# Varying a nanobody against a Bacteroidota glyoxalase

The target is a glyoxalase from Bacteroidota, possibly a single domain of it, and the binder is a nanobody. All structures and binding outcomes here are computed predictions, not measurements.

Target sequence: MNVARIKETCIYVTNLQTAKTFYNTMLRLPLISFVEERHVFFRAGESVLLCFVAAKTLQEKELPPHGASGPVHFAFEVESNEYDKTLWEVKEAGIEILHEHNWDGHHRSFYFHDPDKNLLEVIEEGLWEADVE

Starting nanobody: EVQLVESGGGLVQPGRSLTLSCAASGFTTSDSVMGWYRQAPGKQRELVALIFFDYTNYADSVKGRFTISRDNAKNSIYLQMNSLRPEDTALYYCAKLVKRDDGGGSSLYHYWGQGTQVTVSS

A model of the two together, with the target as the first chain:
Amino acid sequence: MNVARIKETCIYVTNLQTAKTFYNTMLRLPLISFVEERHVFFRAGESVLLCFVAAKTLQEKELPPHGASGPVHFAFEVESNEYDKTLWEVKEAGIEILHEHNWDGHHRSFYFHDPDKNLLEVIEEGLWEADVE
Amino acid sequence: EVQLVESGGGLVQPGRSLTLSCAASGFTTSDSVMGWYRQAPGKQRELVALIFFDYTNYADSVKGRFTISRDNAKNSIYLQMNSLRPEDTALYYCAKLVKRDDGGGSSLYHYWGQGTQVTVSS
């Protein structure tokens, strides 16, 4: 299997309006779709972030059902020249930064929560492309 | 026209409580990102509390002492401030946050009220 990327990151949210406001208004991800009681979808560069109501998607008939509960973790990647600006913008939106980390002296991450306590990370481009021998 | 009118500031002793109010007009608070900010002399304006839908968030310095709330019938938000300390002394602002699209992307914009002074002194 020759995979180019993980195209869809799927999470489950308790309130679609809260998720829409957080990811589109606060984090400024472009909105793709909002369907009451089912989902809100955002563009994240070349990939997509899909937020679902688990109770609805667990009862899907035309597609395989899916769902989960509890907080998860995922990361956005930003280009190195966008990292400091992105950190500043997240702070200006009123979002608490839980932790900042320097992995190897060259690549950084910062962490914050979404409204459902999912752990979001913004990671600076280059860490996973580096030689890790 | 978006208008935000704060009230409820004053001089209080340390350990006492105060409730700030923000009456909003020109929009509905129930579908908006609203917050309280404060600015102490010589300091930058900082977030105190944020509210939208069922989400609230607080600055670490006020967690457990301050509570933001909304009354949809009065189109108003409130800040209940308990266990006040001298370091809470500041001009307190009500704010509405909106996403503004421009030619190069989008940004967050704040509508501000005029502020209400809170002074905590013995």

Numbering runs sequentially along each chain, with no antibody scheme. The nanobody's CDR2 loop lays Phe52 and Phe53 against a helical patch around target Thr18 and Thr21, and its Asp54 hydrogen-bonds to that Thr18. From CDR3, Lys99 and Leu108 meet target Thr25. In the framework, Leu47 touches target Gly94, and Lys63 forms a salt bridge with target Glu96, which also lies near the binder's like-charged Asp60.

Each variant is built on the template, the best design so far, beginning with this one.

## Variant 1

Histidine goes in place of Leu50, which grazes target Met26, Ala93 and Gly94, and aspartate in place of Lys99, which lies against target Asn24, Thr25 and Arg28. Per the model, the pair probably impairs recognition severely. No reliable pose emerges. Aspartate may be too short to cover the surface that lysine spans, though the histidine could also be responsible.

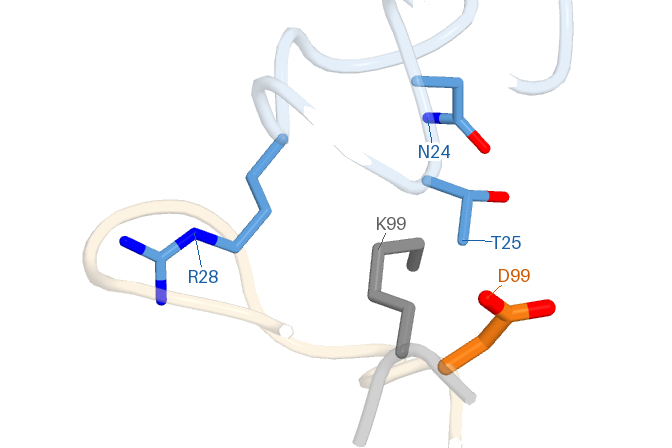
Aspartate (orange) in place of Lys99 (gray), overlaid on the earlier pose, with target Asn24, Thr25 and Arg28 in blue. Each close-up shows one of several predicted models, with close polar atoms joined by dashes; the text counts only contacts that most of the models share.

## Variant 2

Tryptophan goes in place of Val33, a CDR1 contact of target Met26, and histidine in place of Lys99, beside target Asn24, Thr25 and Arg28. Should both changes be made, recognition is expected to deteriorate sharply. The binder cannot be placed with confidence. Tryptophan may crowd the methionine, while histidine lacks lysine's flexible reach.

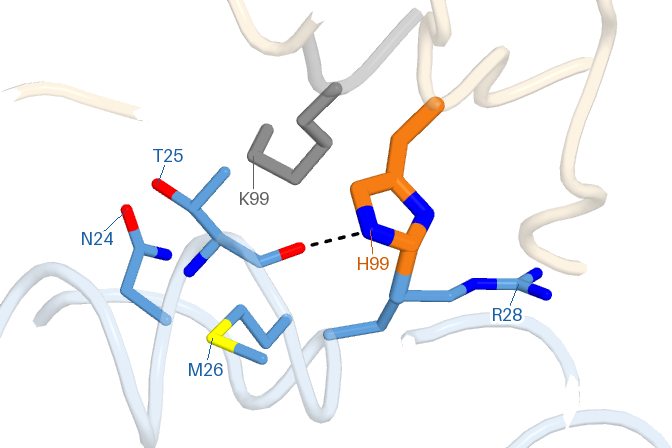
Histidine in place of Lys99, with target Asn24, Thr25, Met26 and Arg28.

## Variant 3

Valine goes in place of Thr29, which has no steady target contact, and arginine in place of His110, which only brushes target Glu92. Benchmarked against the template, this variant ranks higher for predicted binding and becomes the new template. Arg110 hydrogen-bonds to the backbone of target Glu92, while Val29 still finds no steady partner. Arginine's length and positive charge suit this acidic site, making it the likelier contributor, although the changes are not separated.

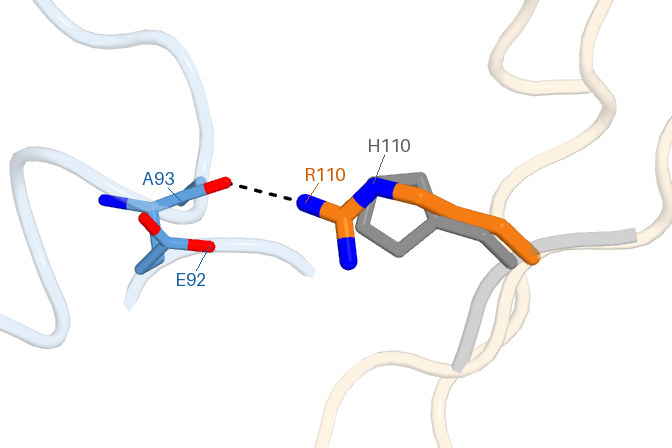
Arginine in place of His110, with target Glu92 and Ala93.

## Variant 4

Tyrosine goes in place of Phe52, which nestles among target Thr18, Thr21, Phe22 and Met26. Threonine goes in place of Asp54, which touches target Asn15 and hydrogen-bonds to Thr18. Owing to these changes, the complex is predicted to weaken greatly, and its pose becomes uncertain. The added hydroxyl may not fit this partly nonpolar patch, and threonine may not reproduce aspartate's bond.

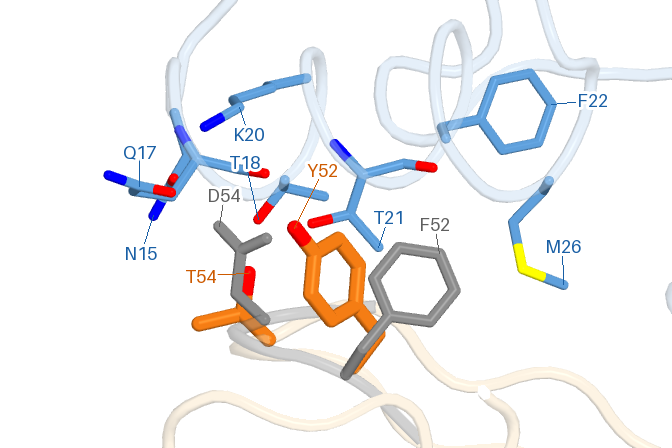
Tyrosine in place of Phe52 and threonine in place of Asp54, overlaid on the earlier pose near target Asn15, Thr18, Thr21, Phe22 and Met26.

## Variant 5

Leucine goes in place of Asn57, which hydrogen-bonds to the backbone of target Gly94. Aspartate goes in place of Ser106, which rests against target Arg28 and bonds to it through its own backbone. Per the model, the pair probably enhances recognition, and both changes enter the template.

Leu57 lies against target Gly94 and Ile95, and Asp106 keeps the backbone bond. Binder Lys99 gains a hydrogen bond to target Asn24, while binder Val33 loses target Met26. Nonpolar contact with the isoleucine plausibly helps, but neither change is isolated.

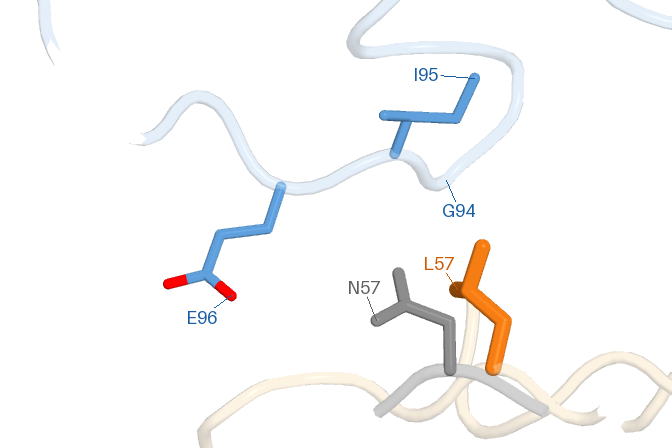
Leucine in place of Asn57, with target Gly94, Ile95 and Glu96.

## Variant 6

Isoleucine goes in place of both Tyr55, which touches target Thr18 and Pro115, and Leu57, which covers target Gly94 and Ile95. Should these changes be made, predicted recognition will deteriorate greatly. No dependable arrangement is found. Isoleucine branches near the backbone and may reproduce neither tyrosine's flat face nor leucine's fit.

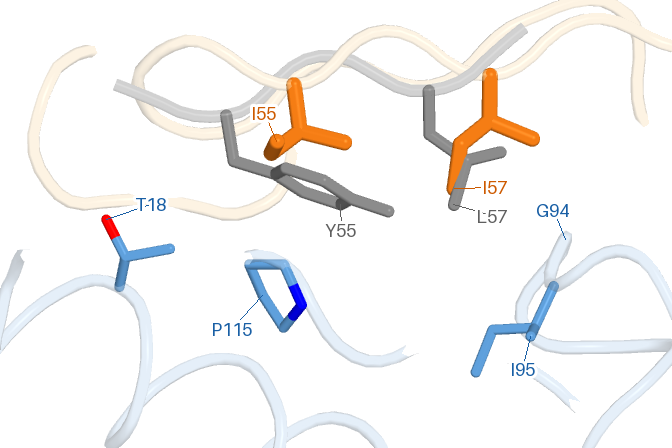
Isoleucine in place of Tyr55 and Leu57, with target Thr18, Gly94, Ile95 and Pro115.

## Variant 7

Threonine goes in place of Phe53, which leans on target Gln17 and Thr18, and glutamine in place of Tyr55, next to target Thr18 and Pro115. Benchmarked against the template, this variant ranks far lower for predicted binding. Its placement is unresolved, perhaps because losing both rings strips away much of CDR2's contact surface.

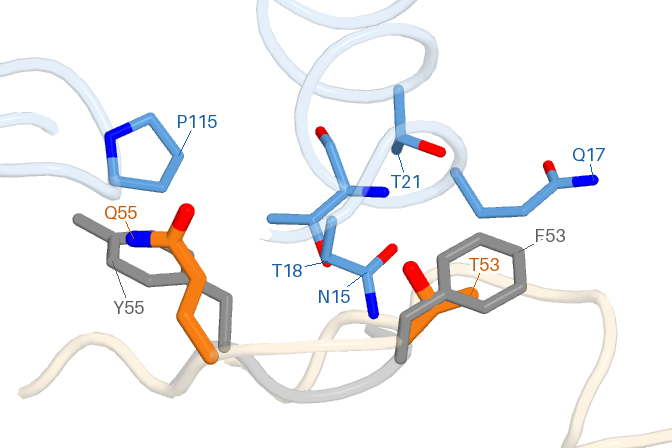
Threonine in place of Phe53 and glutamine in place of Tyr55, overlaid on the earlier pose near target Gln17, Thr18 and Pro115.

## Variant 8

Histidine goes in place of Phe53, beside target Gln17 and Thr18, and threonine in place of Lys99, which bonds to target Asn24 and touches Thr25. Owing to the pair, the modelled complex weakens drastically and has no trustworthy pose. Histidine's ring may be too small or polar, and threonine is probably too short to keep lysine's bond.

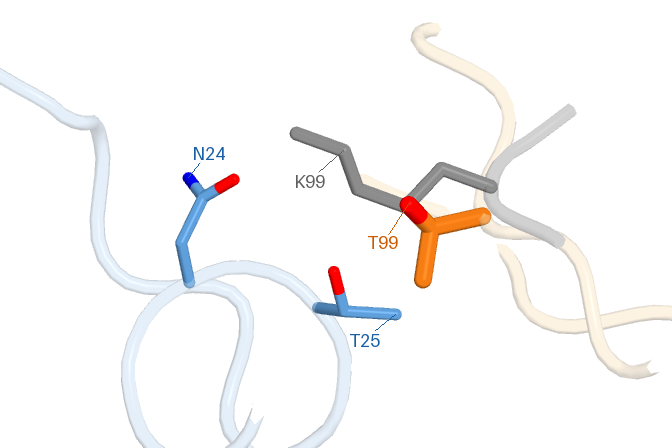
Threonine in place of Lys99, overlaid on the earlier pose with target Asn24 and Thr25.

## Variant 9

Tyrosine goes in place of Phe52, which contacts target Thr18, Thr21 and Met26, and isoleucine in place of Ser107, which skims target Arg28. Per the model, these changes probably impair recognition severely. No contacts can be assigned reliably. Tyrosine here has now fared badly with different partners, suggesting that the site does not accommodate its hydroxyl.

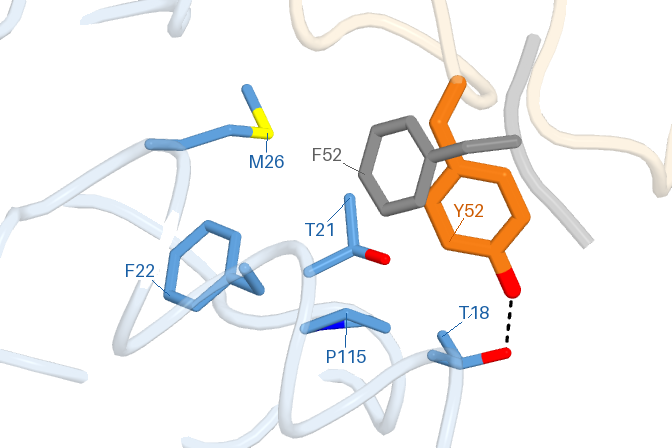
Tyrosine in place of Phe52, with target Thr18, Thr21, Phe22 and Met26.

## Variant 10

Leucine goes in place of Phe53, against target Gln17 and Thr18, and arginine in place of Ser107, at the fringe of target Arg28. Should both be introduced, recognition is expected to deteriorate steeply. The binder finds no convincing position. Hydrophobicity alone may not replace a flat ring, and the two arginines may repel each other.

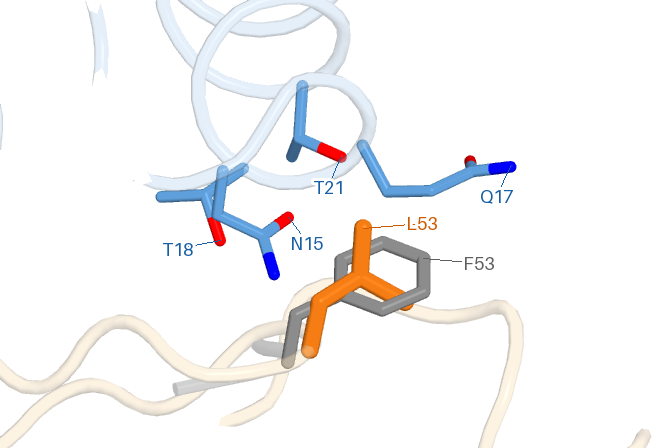
Leucine in place of Phe53, with target Gln17, Thr18 and Thr21.

## Variant 11

Glycine goes in place of Phe53, which meets target Gln17 and Thr18, and tyrosine in place of Arg110, which bonds to the backbone of target Glu92. Against the template, this variant ranks far lower for predicted binding, with no settled pose. Glycine removes the side chain and may loosen CDR2, while tyrosine gives up a positive charge near the glutamate.

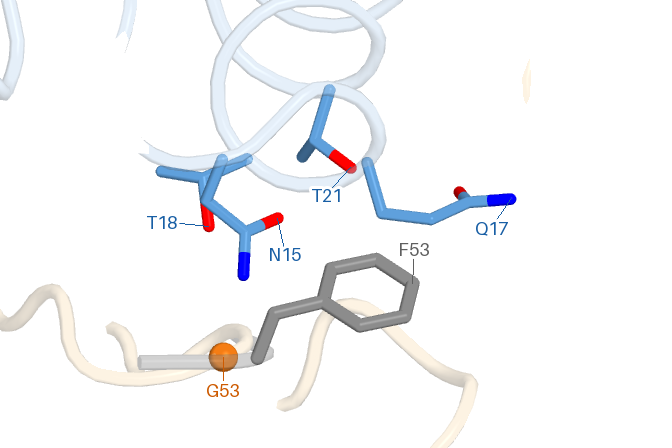
Glycine in place of Phe53, with target Gln17, Thr18 and Thr21.

## Variant 12

Tyrosine goes in place of Phe53, on target Gln17 and Thr18, and asparagine returns in place of Leu57, on target Gly94 and Ile95. With these changes, the complex is predicted to stay about as strong as before, and the template is kept.

Tyr53 holds the old contacts and adds target Thr21, while Asn57 regains its bond to the target's Gly94 backbone. Binder Val33 and Leu108 pick up target Met26, but binder Asp54 loses a hydrogen bond to target Asn15, and binder Tyr55 leaves target Thr18. Gains and losses may cancel, and a six-membered ring with a hydroxyl seems acceptable at position 53.

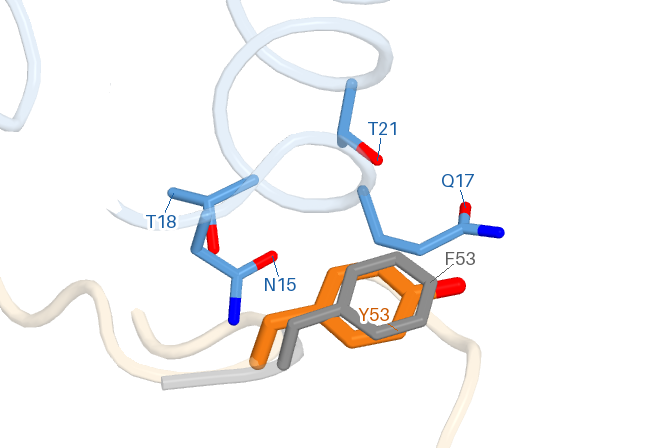
Tyrosine in place of Phe53, with target Asn15, Gln17, Thr18 and Thr21.

## Variant 13

Tyrosine again goes in place of Phe53, beside target Gln17 and Thr18, now with isoleucine in place of Arg110, the partner of the target's Glu92 backbone. Per the model, the pair probably impairs recognition. Tyr53 keeps its neighbours and hydrogen-bonds to target Gln17, but Ile110 makes no lasting contact, and binder Asp106 loses its bond to target Arg28. Since tyrosine is tolerated in variant 12, losing arginine is the likelier cause.

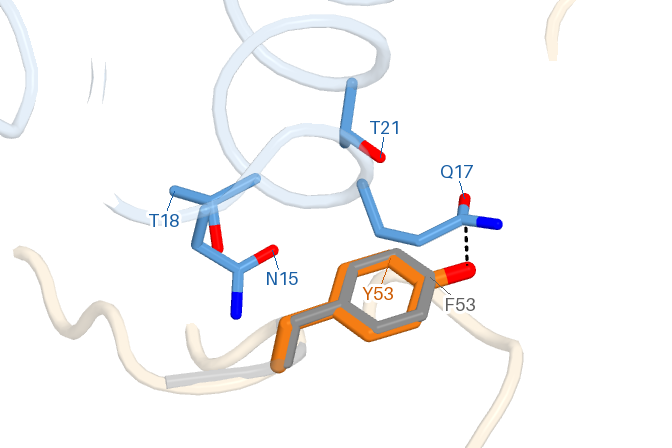
Tyrosine in place of Phe53, near target Gln17, Thr18 and Thr21.

## Variant 14

Tyrosine goes in place of Lys99, which engages target Asn24 and Thr25, and glycine in place of Asp106, whose backbone bonds to target Arg28. Should both changes be made, predicted recognition will deteriorate severely. The binding geometry is unclear. A rigid ring may not follow lysine's path, and glycine may make CDR3 too mobile.

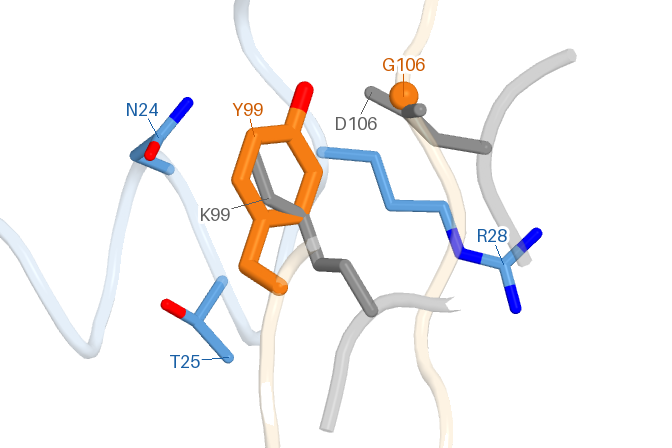
Tyrosine in place of Lys99 and glycine in place of Asp106, with target Asn24, Thr25 and Arg28.

## Variant 15

Glutamate goes in place of Asp101, which has no steady target contact, and serine returns in place of Asp106, whose backbone bonds to target Arg28. Benchmarked against the template, this variant ranks higher for predicted binding, and both changes are carried forward. Glu101 likewise has no stable partner, and Ser106 only grazes target Arg28. The contacts do not explain the gain.

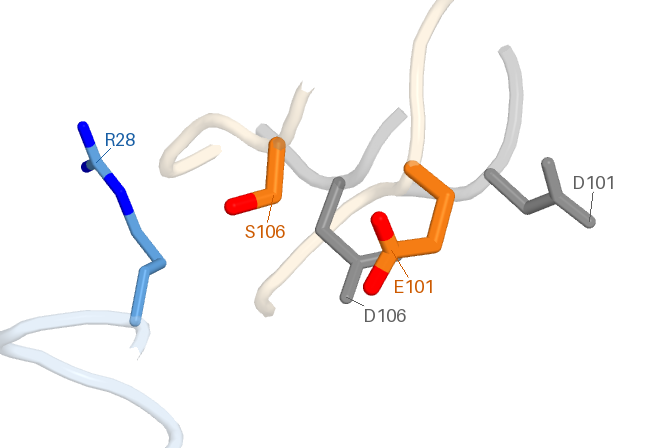
Serine in place of Asp106 and glutamate in place of Asp101, with target Arg28.

## Variant 16

Leucine goes in place of Phe53, now against target Gln17, Thr18 and Thr21, and aspartate in place of Leu108, which touches target Thr25 and Ala93. Owing to these changes, the complex is expected to weaken greatly. No credible pose remains. Besides the lost ring, burying a charge against these small uncharged residues is probably costly.

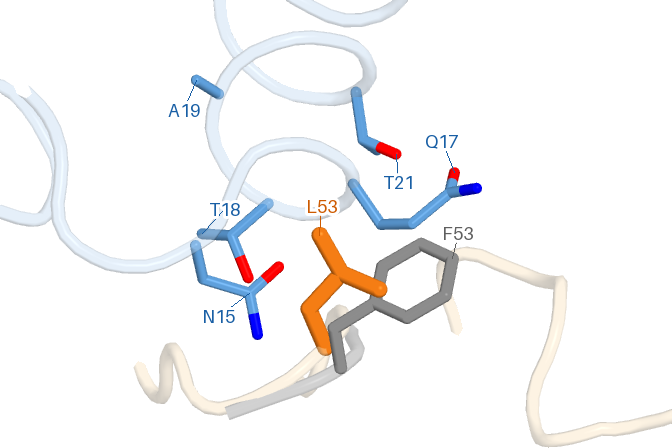
Leucine in place of Phe53, overlaid on the earlier pose with target Gln17, Thr18 and Thr21.

## Variant 17

Isoleucine goes in place of Phe52, among target Thr18, Thr21, Phe22 and Met26, and tryptophan in place of Tyr55, against target Thr18 and Pro115. Per the model, the pair probably impairs recognition drastically, leaving the binder's position in doubt. Isoleucine may underfill one site while tryptophan crowds the other.

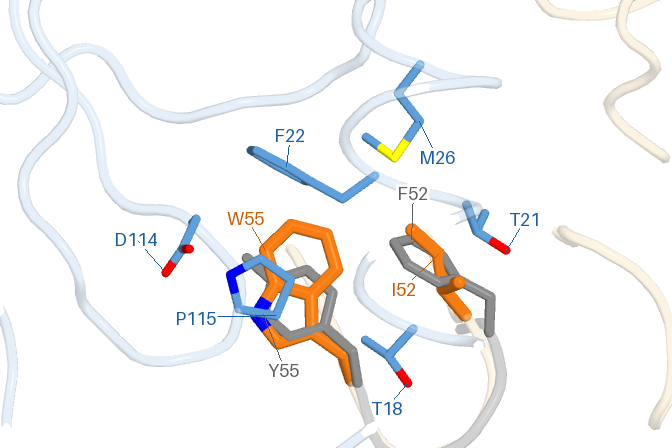
Isoleucine in place of Phe52 and tryptophan in place of Tyr55, with target Thr18, Thr21, Phe22, Met26 and Pro115.

## The final design

Variant 15 is the best overall, ranking far above the start for predicted binding. It carries valine in place of Thr29, leucine in place of Asn57, glutamate in place of Asp101 and arginine in place of His110. Its interface is modelled with confidence, and Arg110 makes both a salt bridge with target Glu92 and a hydrogen bond to its backbone.

Final nanobody: EVQLVESGGGLVQPGRSLTLSCAASGFTVSDSVMGWYRQAPGKQRELVALIFFDYTLYADSVKGRFTISRDNAKNSIYLQMNSLRPEDTALYYCAKLVKREDGGGSSLYRYWGQGTQVTVSS

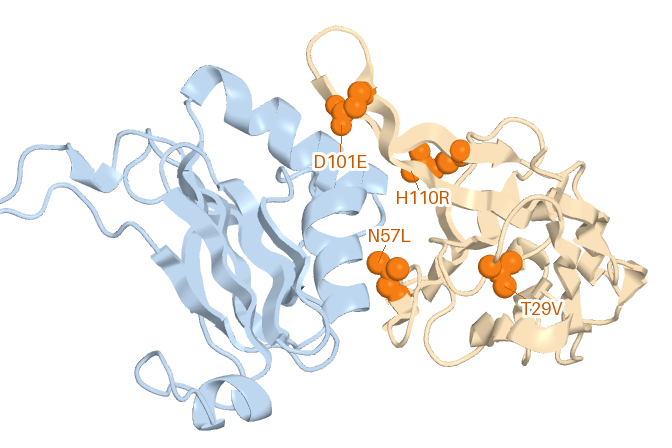
The final complex, with the target pale blue, the binder pale orange and side chains that differ from the start as orange spheres.

## What this target wants

The predictions favor an aromatic CDR2: phenylalanine at 52 against target Thr18, Thr21, Phe22 and Met26, phenylalanine or tyrosine at 53 by target Gln17, and tyrosine at 55 by target Pro115. Binder Asp54 supplies a hydrogen bond to target Thr18. Leucine at 57 suits target Gly94 and Ile95, though asparagine does about as well when paired with Tyr53.

In CDR3, they favor long, positive side chains, with Lys99 along target Asn24 and Thr25 and Arg110 at target Glu92, plus nonpolar Leu108 against target Thr25 and Ala93.

Because all changes come in pairs, these preferences are inferences. The predictions argue against adding a hydroxyl at binder position 52, replacing the CDR2 rings with smaller side chains, substituting Lys99 or Arg110, and putting a negative charge at 108.